Mutating an antibody Fv against a HalOD1 output domain-containing protein from Salinigranum

Target sequence: MADSDRHAVDGEPRQYSRDTTSPCSHAIVSAVATHLDCSPLDLEPLYLRVDPDALDALVDRQTGDTRTLSVSFGFAGCTVDADRHRIHVARDADTTLPDH

Starting antibody: VH: QVQLPESGPRLVKPSETLSLTCSVSGESITSDGYGWTWIRQHPGKGLEWIGNIYPGEIKVYSPSLKTRLTISIDTSKNQFYLRLNSATAADTAVYYCARALVLRLARRNLNISMDVWGQGTTVTVSS VL: DIVMTQSPLSLPVTPGEPASISCRSSQSLLDKDGNNFLDWYLQKPGQSPQLLIYLASKRASGVPDRFSGSGSGTYFTLKISRVEAEDVGVYYCMQSYPFPFTFGQGTKVEIK

Backbone model:
Amino acid sequence: MADSDRHAVDGEPRQYSRDTTSPCSHAIVSAVATHLDCSPLDLEPLYLRVDPDALDALVDRQTGDTRTLSVSFGFAGCTVDADRHRIHVARDADTTLPDH
Amino acid sequence: QVQLPESGPRLVKPSETLSLTCSVSGESITSDGYGWTWIRQHPGKGLEWIGNIYPGEIKVYSPSLKTRLTISIDTSKNQFYLRLNSATAADTAVYYCARALVLRLARRNLNISMDVWGQGTTVTVSS
Amino acid sequence: DIVMTQSPLSLPVTPGEPASISCRSSQSLLDKDGNNFLDWYLQKPGQSPQLLIYLASKRASGVPDRFSGSGSGTYFTLKISRVEAEDVGVYYCMQSYPFPFTFGQGTKVEIK
């Protein structure tokens, strides 16, 4: 039952696992592009919303496997909640796909 | 002369929402290099960080409070807010707002310290 | 969460003499660049906290040079070289390295 199409249900929240060897900012762009079923190149640049280096500093500083802090912000018509291990993405109710 | 007076109801009933306002004067809440912080001080337990909000509505919440917590900002009023749902007696505390000084140490390295604090407001959760 | 432990919890002092407060963290606060993410705050009687020291050793603006911070990793010290009457209050350490930010339980400094 393999299907190479991945479709997020419009407006349905979804969690995406992340590899902690890459910066949180890169994982966020990938997760949002997957959620919106588009290329990362179709998204507005992340830096228009948040400083990606500051975001990486905040999220990736966490140590161990204990309770993690999450950062929440809006990006590309989605609400993003990111911690060291997961990216949670929920499409805002009146948002269309980015124009690019 | 940055000042951060806190305001809101001093008595909250259990299960209701605790709501506070921090009014920022003496500078714009959107000034570069700053975030805006809520901290509380429990009787007999000391200080607890609640969360930060930054320009662009970027939010960082204490994990222990995250499921009940909303921090928001209104740049036109130069204010930021605390909402804590489903209040219990454990939420009784003095609540402070504070300015978080964000100092960039390196490309991906920051120091965050609370360099200006409000005077504090006592909130009691009791029936 | 990183537990911050202060000692002593109560510190009676004589004006003009030195005072020292220690703070121990349950995990290292030292990052790969050599920074120690440790703040000291003072809450004077009837007032809100005020920042004294950040990055373990840097004095905040307007803080007198009789206050100094030192230490690295898991053990930190705040020293007051000559205590003045205005220095009474509760001193808190706080770590800001891994979230959530956490405070020590406080050290009450009072004139004996």
């Amino acid at each position: 039952m393999a299907d190479s199409d991945r479709h997020a249900v419009d407006g349905e929240p979804r969690q995406y696992s992340r590899d902690t060897t890459s910066p949180c900012s890169h994982a966020i762009v990938s997760a949002v592009a997957t959620h919106l079923d588009c290329s990362p190149l179709d998204l507005e640049p992340l830096y228009l919303r948040v400083d990606p280096d500051a975001l990486d500093a905040l999220v990736d500083r966490q140590t161990g496997d204990t309770r993690t802090l999450s950062v929440s912000f809006g990006f590309a018509g989605c609400t993003v909640d990111a911690d060291r291990h997961r990216i949670h993405v929920a499409r805002d109710a009146d948002t269309t796909l980015p124009d690019h | 002369q940055v000042q951060l007076p806190e305001s809101g109801p001093r008595l909250v009933k259990p299960s209701e929402t605790l709501s506070l306002t921090c009014s920022v004067s003496g500078e714009s809440i959107t000034s570069d290099g700053y975030g805006w912080t809520w901290i509380r001080q429990h009787p007999g337990k000391g200080l607890e960080w609640i969360g930060n909000i930054y320009p662009g509505e970027i939010k960082v919440y204490s994990p222990s409070l995250k499921t009940r917590l909303t921090i928001s900002i209104d740049t036109s009023k130069n204010q930021f807010y605390l909402r804590l749902n489903s209040a219990t007696a454990a939420d009784t505390a003095v609540y402070y707002c504070a300015r978080a000084l964000v100092l960039r140490l390196a490309r991906r390295n920051l120091n965050i310290s609370m360099d200006v604090w409000g005077q504090g407001t006592t909130v009691t959760v009791s029936s | 969460d990183i537990v911050m432990t202060q000692s002593p919890l109560s510190l009676p002092v004589t004006p003009g003499e030195p005072a020292s407060i220690s703070c121990r963290s349950s995990q290292s606060l030292l990052d790969k660049d050599g920074n120690n993410f440790l703040d000291w705050y003072l809450q004077k009687p009837g007032q809100s906290p005020q920042l004294l020291i950040y990055l373990a050793s840097k004095r905040a603006s307007g803080v007198p040079d009789r206050f100094s911070g030192s230490g690295s990793g898991t053990y930190f010290t705040l020293k007051i070289s000559r205590v003045e009457a205005e220095d009474v209050g509760v001193y808190y350490c706080m770590q800001s390295y891994p979230f959530p930010f956490t405070f020590g339980q406080g050290t009450k400094v009072e004139i004996k």

The target site includes a helical stretch from Asp53 to Leu58, with Asp51 nearby, a loop bearing Arg61, Thr63, Arg67 and Leu69, and a strand running through Val71, Ser72 and Phe73. All structures and outcomes here come from calculation, not experiment. Residues are numbered sequentially along each chain, and each variant is compared with the baseline, the best design so far.

Heavy-chain Ile58, in CDR-H2, packs against target Val50 and Phe73. What does Ile58Leu do?

Prediction: The mutation is beneficial and enters the baseline. Leucine rests on target Val71 and Phe73, and heavy-chain Tyr54 gains target Leu58, although heavy-chain Val60 loses target Leu69. Moving the side-chain branch outward probably suits this hydrophobic patch.

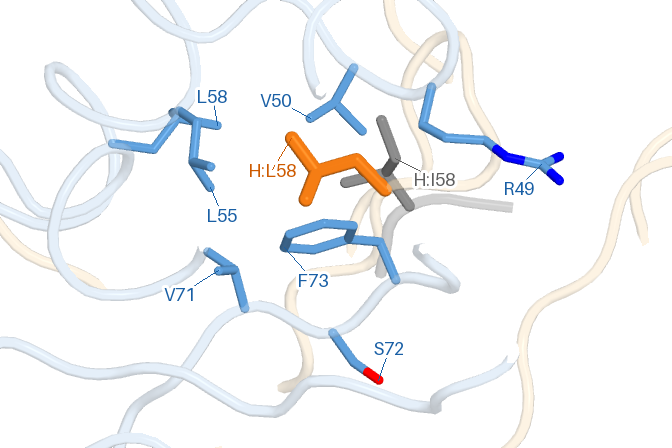
Heavy-chain Ile58Leu near target Val50, Val71 and Phe73, with the old side chain gray, the new one orange and target residues blue. Dashes in these pictures mark polar contacts in a single prediction; only those that persist from model to model count as bonds in the text.

Heavy-chain Asn109, in CDR-H3, hydrogen-bonds to target Arg61. How does Asn109Lys fare?

Prediction: It is strongly disfavored, and no reliable complex emerges. Lysine cannot accept a hydrogen bond with its charged side chain and would probably repel the arginine.

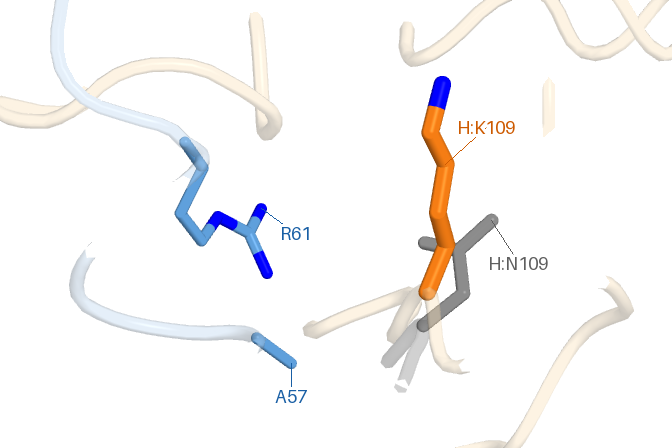
Heavy-chain Asn109Lys beside target Ala57 and Arg61.

Heavy-chain Leu101, in CDR-H3, has no lasting contact with the target. Does Leu101Arg matter?

Prediction: The change is neutral and is not kept. Arginine also makes no stable contact, so its charge apparently finds no partner.

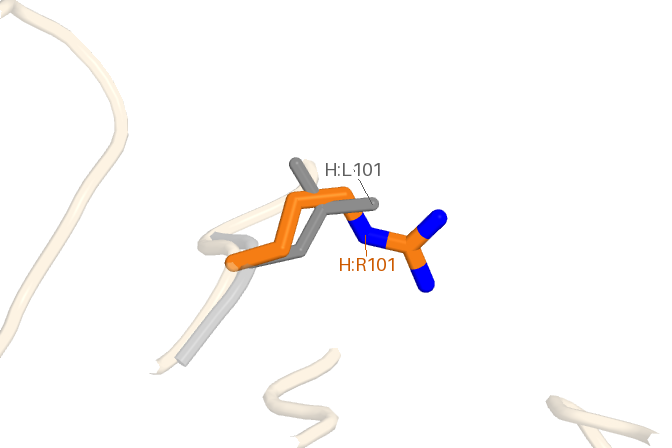
Heavy-chain Leu101Arg, with no target residue near enough to show.

Heavy-chain Gly56 grazes target Arg49, Val50 and Phe73. Heavy-chain Leu110 lies against target Ala54, Ala57 and Leu58, and light-chain Tyr97 against target Arg61; both make backbone hydrogen bonds to that arginine. What follows from heavy-chain Gly56Ala/Leu110Ile with light-chain Tyr97Ile?

Prediction: This variant underperforms badly in silico. The hydrogen bonds survive, but Ile110 misses target Ala54, Ile97 no longer packs on Arg61, and Ala56 only brushes Arg49. Heavy-chain Tyr54 also loses target Leu58. Thinner packing may be responsible, though no single mutation can be blamed.

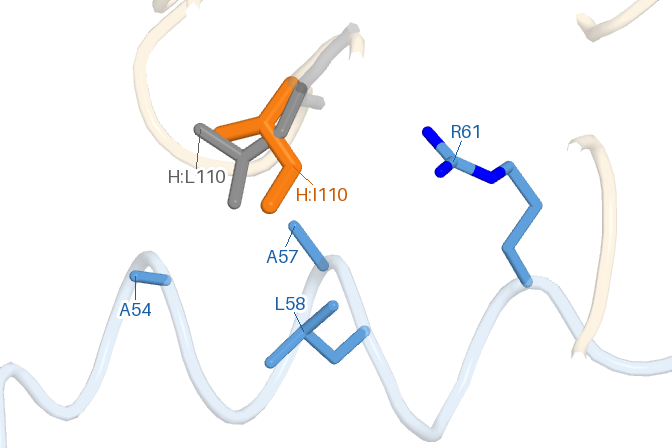
Heavy-chain Leu110Ile with target Ala54, Ala57, Leu58 and Arg61.

Heavy-chain Tyr54 contacts target Leu58, heavy-chain Arg107 forms a salt bridge with target Asp53, and heavy-chain Gly56 skims the target around Val50. What about Tyr54Lys/Gly56Ala/Arg107Ala?

Prediction: The set is highly deleterious, leaving the binding mode uncertain. Removing an aromatic contact and a salt bridge could each hurt, as could replacing the glycine.

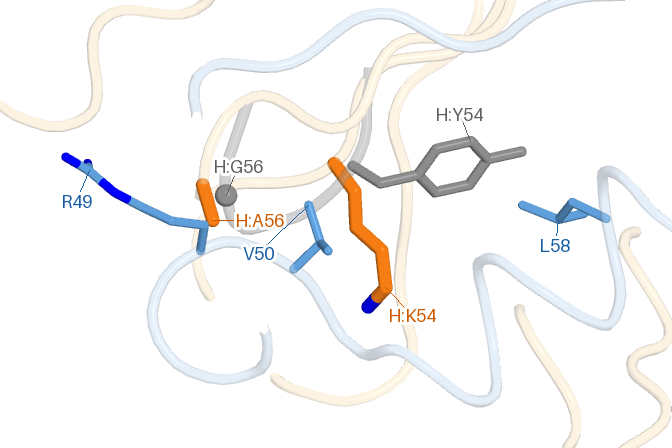
Heavy-chain Gly56Ala and Tyr54Lys near target Arg49, Val50 and Leu58.

Heavy-chain Ile112, in CDR-H3, only just reaches target Leu58. What is the effect of Ile112Met?

Prediction: It performs about as well as the baseline, which stays. Methionine and heavy-chain Leu58 now both pack on target Leu58, and heavy-chain Val60 regains target Leu69. These added contacts bring no evident advantage.

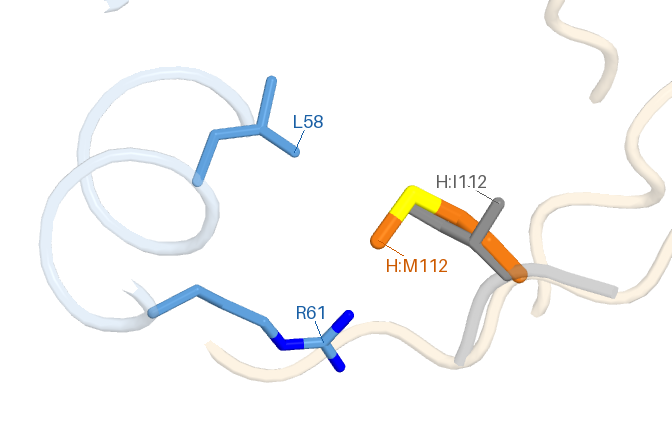
Heavy-chain Ile112Met near target Leu58 and Arg61.

Heavy-chain Leu58 sits on target Val71 and Phe73. How does Leu58Trp compare?

Prediction: The calculation strongly disfavors it. Tryptophan adds target Val50 and Leu58 to those contacts, and heavy-chain Val60 reaches target Leu69. However, heavy-chain Tyr54 loses target Leu58, and heavy-chain Arg108 stops packing on target Asp56. The large ring may displace its neighbors from their preferred positions.

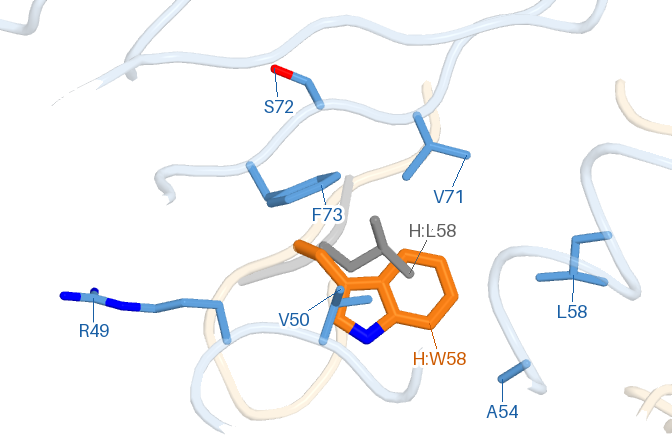
Heavy-chain Leu58Trp among target Val50, Leu58, Val71 and Phe73.

Heavy-chain Gly35 makes no steady target contact, heavy-chain Tyr54 packs on target Leu58, and light-chain Pro98 lightly touches target Arg61 and Gln62. What happens with heavy-chain Gly35Ala/Tyr54Phe plus light-chain Pro98Glu?

Prediction: The variant outperforms the baseline in silico, and all three mutations carry forward. Glu98 packs on target Gln62 and hydrogen-bonds to the backbone of Thr63. Phe54 keeps the leucine contact, while Ala35 remains off the interface. Heavy-chain Val60 regains target Leu69, but heavy-chain Lys66 loses its salt bridge to target Asp81. The new hydrogen bond plausibly helps, though the three contributions cannot be separated.

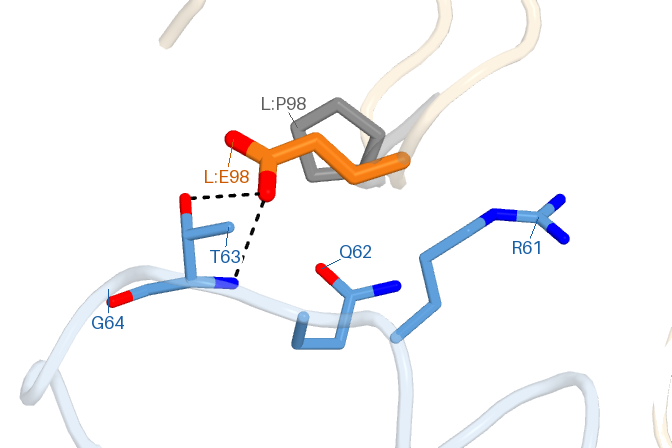
Light-chain Pro98Glu beside target Arg61, Gln62 and Thr63.

Heavy-chain Glu57, in CDR-H2, makes only glancing contact with target Ser72 and Phe73. What does Glu57Trp bring?

Prediction: It is markedly deleterious. Tryptophan touches the same residues just as lightly, so the contacts do not explain the drop.

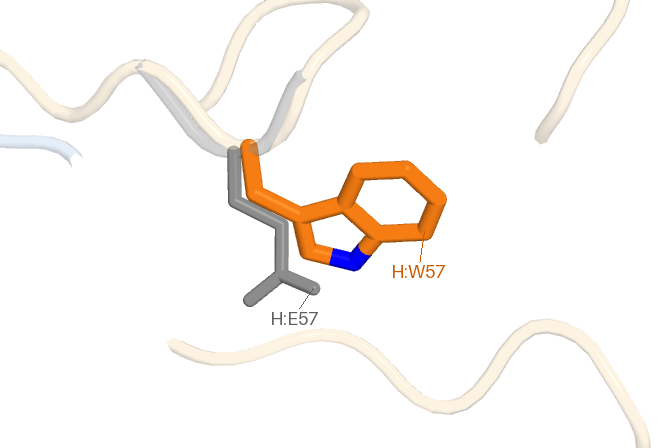
Heavy-chain Glu57Trp, with no target residue close enough to be drawn.

Heavy-chain Phe54 rests on target Leu58, heavy-chain Gly56 lies at the edge of target Arg49, Val50 and Phe73, and light-chain Tyr97 packs and hydrogen-bonds with target Arg61. How does heavy-chain Phe54Tyr/Gly56Ala with light-chain Tyr97Trp perform?

Prediction: It falls far below the baseline, with no dependable model of the complex. Earlier baselines accommodated Tyr54, so suspicion falls more on the lost glycine or the bulkier residue at 97.

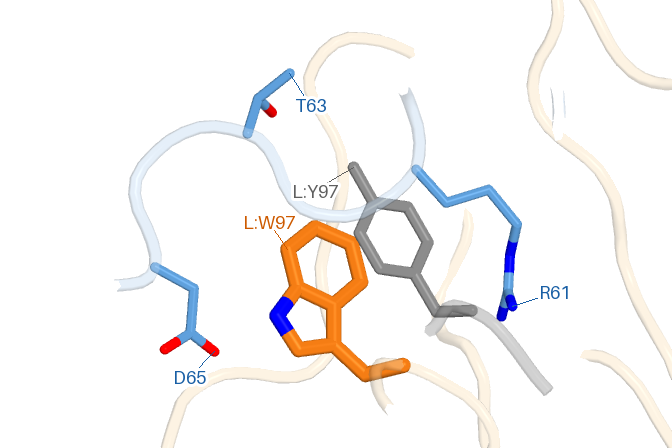
Light-chain Tyr97Trp near target Arg61, Thr63 and Asp65.

In this baseline, heavy-chain Leu58 contacts target Leu55, Val71 and Phe73. Heavy-chain Gly56 and Ile112 brush the target near Val50 and Leu58, respectively. What comes of Gly56Trp/Leu58Gln/Ile112Phe?

Prediction: The combination is heavily disfavored and does not settle into a convincing complex. Polar glutamine seems ill suited to the hydrophobic patch, and either new ring could crowd the interface.

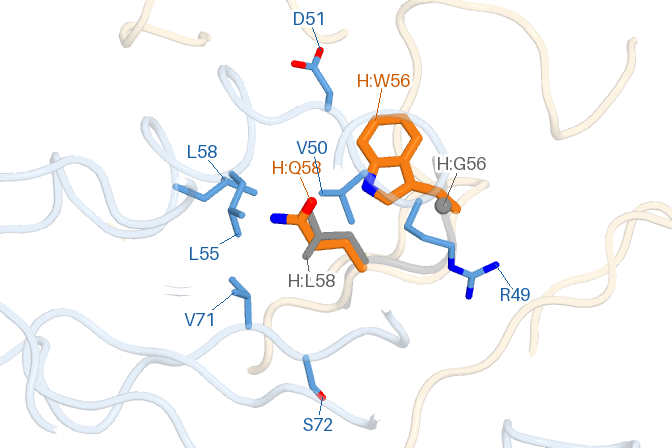
Heavy-chain Leu58Gln and Gly56Trp near target Arg49, Val50, Leu55 and Val71.

Light-chain Pro100, in CDR-L3, is in marginal contact with target Leu69. What does Pro100Met change?

Prediction: The calculation favors it, and it joins the baseline. Methionine packs on target Arg67, probably helped by its length and flexibility. Heavy-chain Trp49 meets target Leu69, and heavy-chain Lys66 recovers its salt bridge to target Asp81, while also nearing the like-charged Arg86. The gain comes despite heavy-chain Leu58, Val60 and Leu110 losing target Leu55, Val71 and Leu58, respectively.

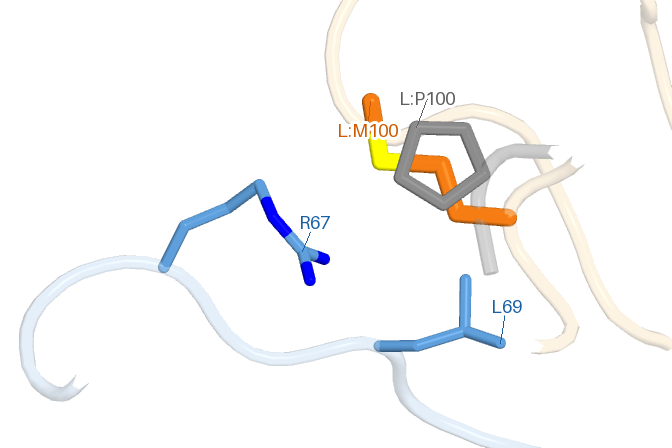
Light-chain Pro100Met with target Arg67 and Leu69.

Light-chain Phe37, in CDR-L1, lies against target Arg61. Where does Phe37His rank?

Prediction: It comes out about level and is set aside. Histidine keeps the packing and adds a hydrogen bond to Arg61, while heavy-chain Leu110 regains target Leu58. Either ring appears to serve here.

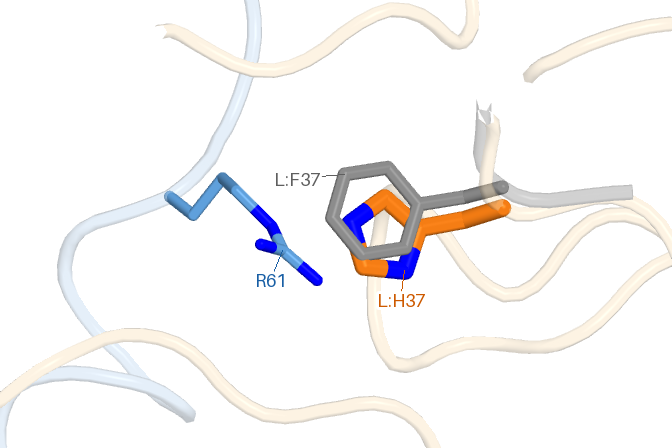
Light-chain Phe37His beside target Arg61.

Light-chain Glu98 now hydrogen-bonds to target Thr63, including its backbone. What is the result of Glu98Asn?

Prediction: The mutation is neutral, so glutamate stays. Asn98 makes a backbone hydrogen bond to target Gln62 instead. Light-chain Gln27 loses target Thr63, and heavy-chain Trp49 loses target Leu69. Neither the negative charge nor the Thr63 bonds therefore seem essential.

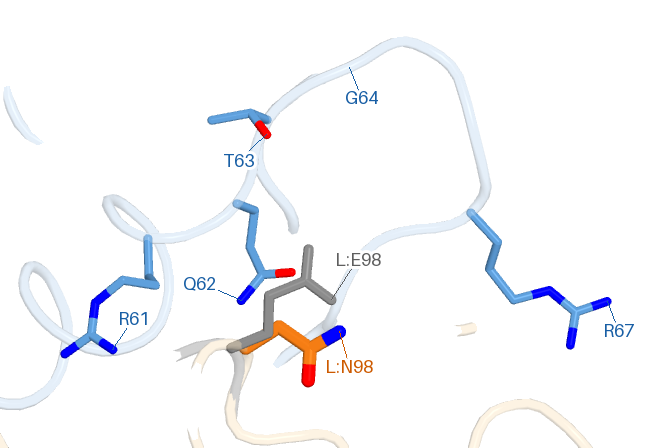
Light-chain Glu98Asn near target Arg61, Gln62 and Thr63.

Heavy-chain Lys59 pairs backbone to backbone with target Ser72. Heavy-chain Leu110 covers target Ala54 and Ala57 and has a backbone hydrogen bond to Arg61, while light-chain Phe99 packs on target Leu58 and Arg61. How does heavy-chain Lys59Leu/Leu110His with light-chain Phe99Thr turn out?

Prediction: It underperforms by a wide margin, and its placement on the target is unresolved. Making two hydrophobic contact residues more polar is a plausible cause, but a role for Lys59Leu cannot be excluded.

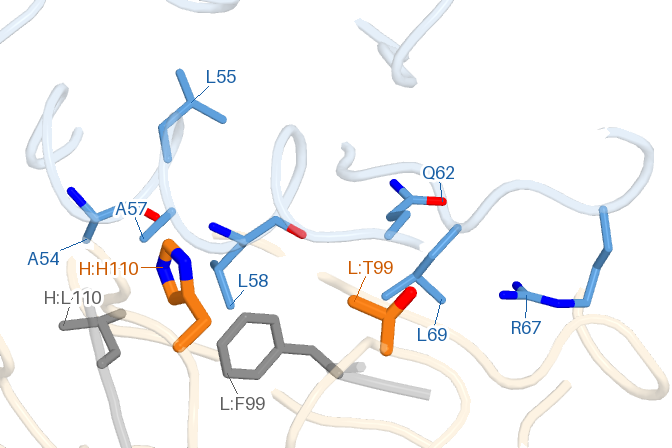
Heavy-chain Leu110His and light-chain Phe99Thr, laid onto the baseline pose, near target Ala54, Ala57, Leu58 and Leu69.

The best design carries heavy-chain Gly35Ala/Tyr54Phe/Ile58Leu and light-chain Pro98Glu/Pro100Met. It far outperforms the starting antibody in silico, and its interface is modelled with confidence.

Final antibody: VH: QVQLPESGPRLVKPSETLSLTCSVSGESITSDGYAWTWIRQHPGKGLEWIGNIFPGELKVYSPSLKTRLTISIDTSKNQFYLRLNSATAADTAVYYCARALVLRLARRNLNISMDVWGQGTTVTVSS VL: DIVMTQSPLSLPVTPGEPASISCRSSQSLLDKDGNNFLDWYLQKPGQSPQLLIYLASKRASGVPDRFSGSGSGTYFTLKISRVEAEDVGVYYCMQSYEFMFTFGQGTKVEIK

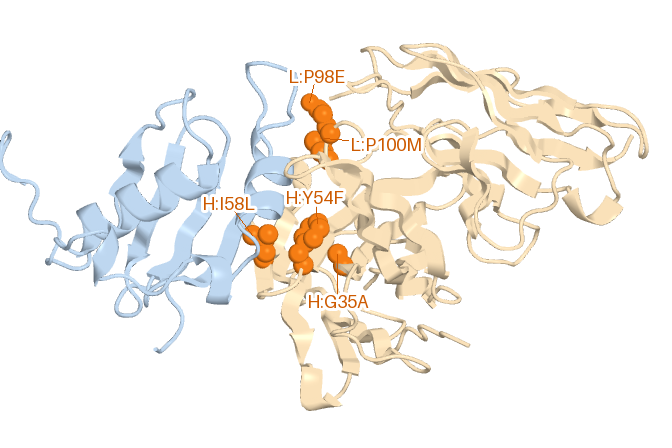
The whole final complex, with the target pale blue, the antibody pale orange and side chains that differ from the start as orange spheres.

For this target, the predictions favor hydrophobic cover of the helix and strand. Leucine at heavy-chain 58 meets target Val71 and Phe73, aromatics at heavy-chain 54 and light-chain 99 meet target Leu58, and heavy-chain Leu110 covers the helix alanines. Methionine is preferred to proline at light-chain 100, against target Arg67.

Polar contacts surround this core. Heavy-chain Arg104, Arg107 and Arg108 pair with target Asp51, Asp53 and Asp56, and the heavy-chain Lys59 backbone pairs with target Ser72, although none was tested alone. Target Arg61 is held by heavy-chain Asn109 and by rings at light-chain 37 and 97, while light-chain 98 accepts either glutamate or asparagine.

The calculations argue against lysine at heavy-chain 109 and tryptophan at heavy-chain 57 or 58. Keeping heavy-chain Gly56 also looks prudent: every variant replacing it is strongly disfavored, though each carries other mutations too.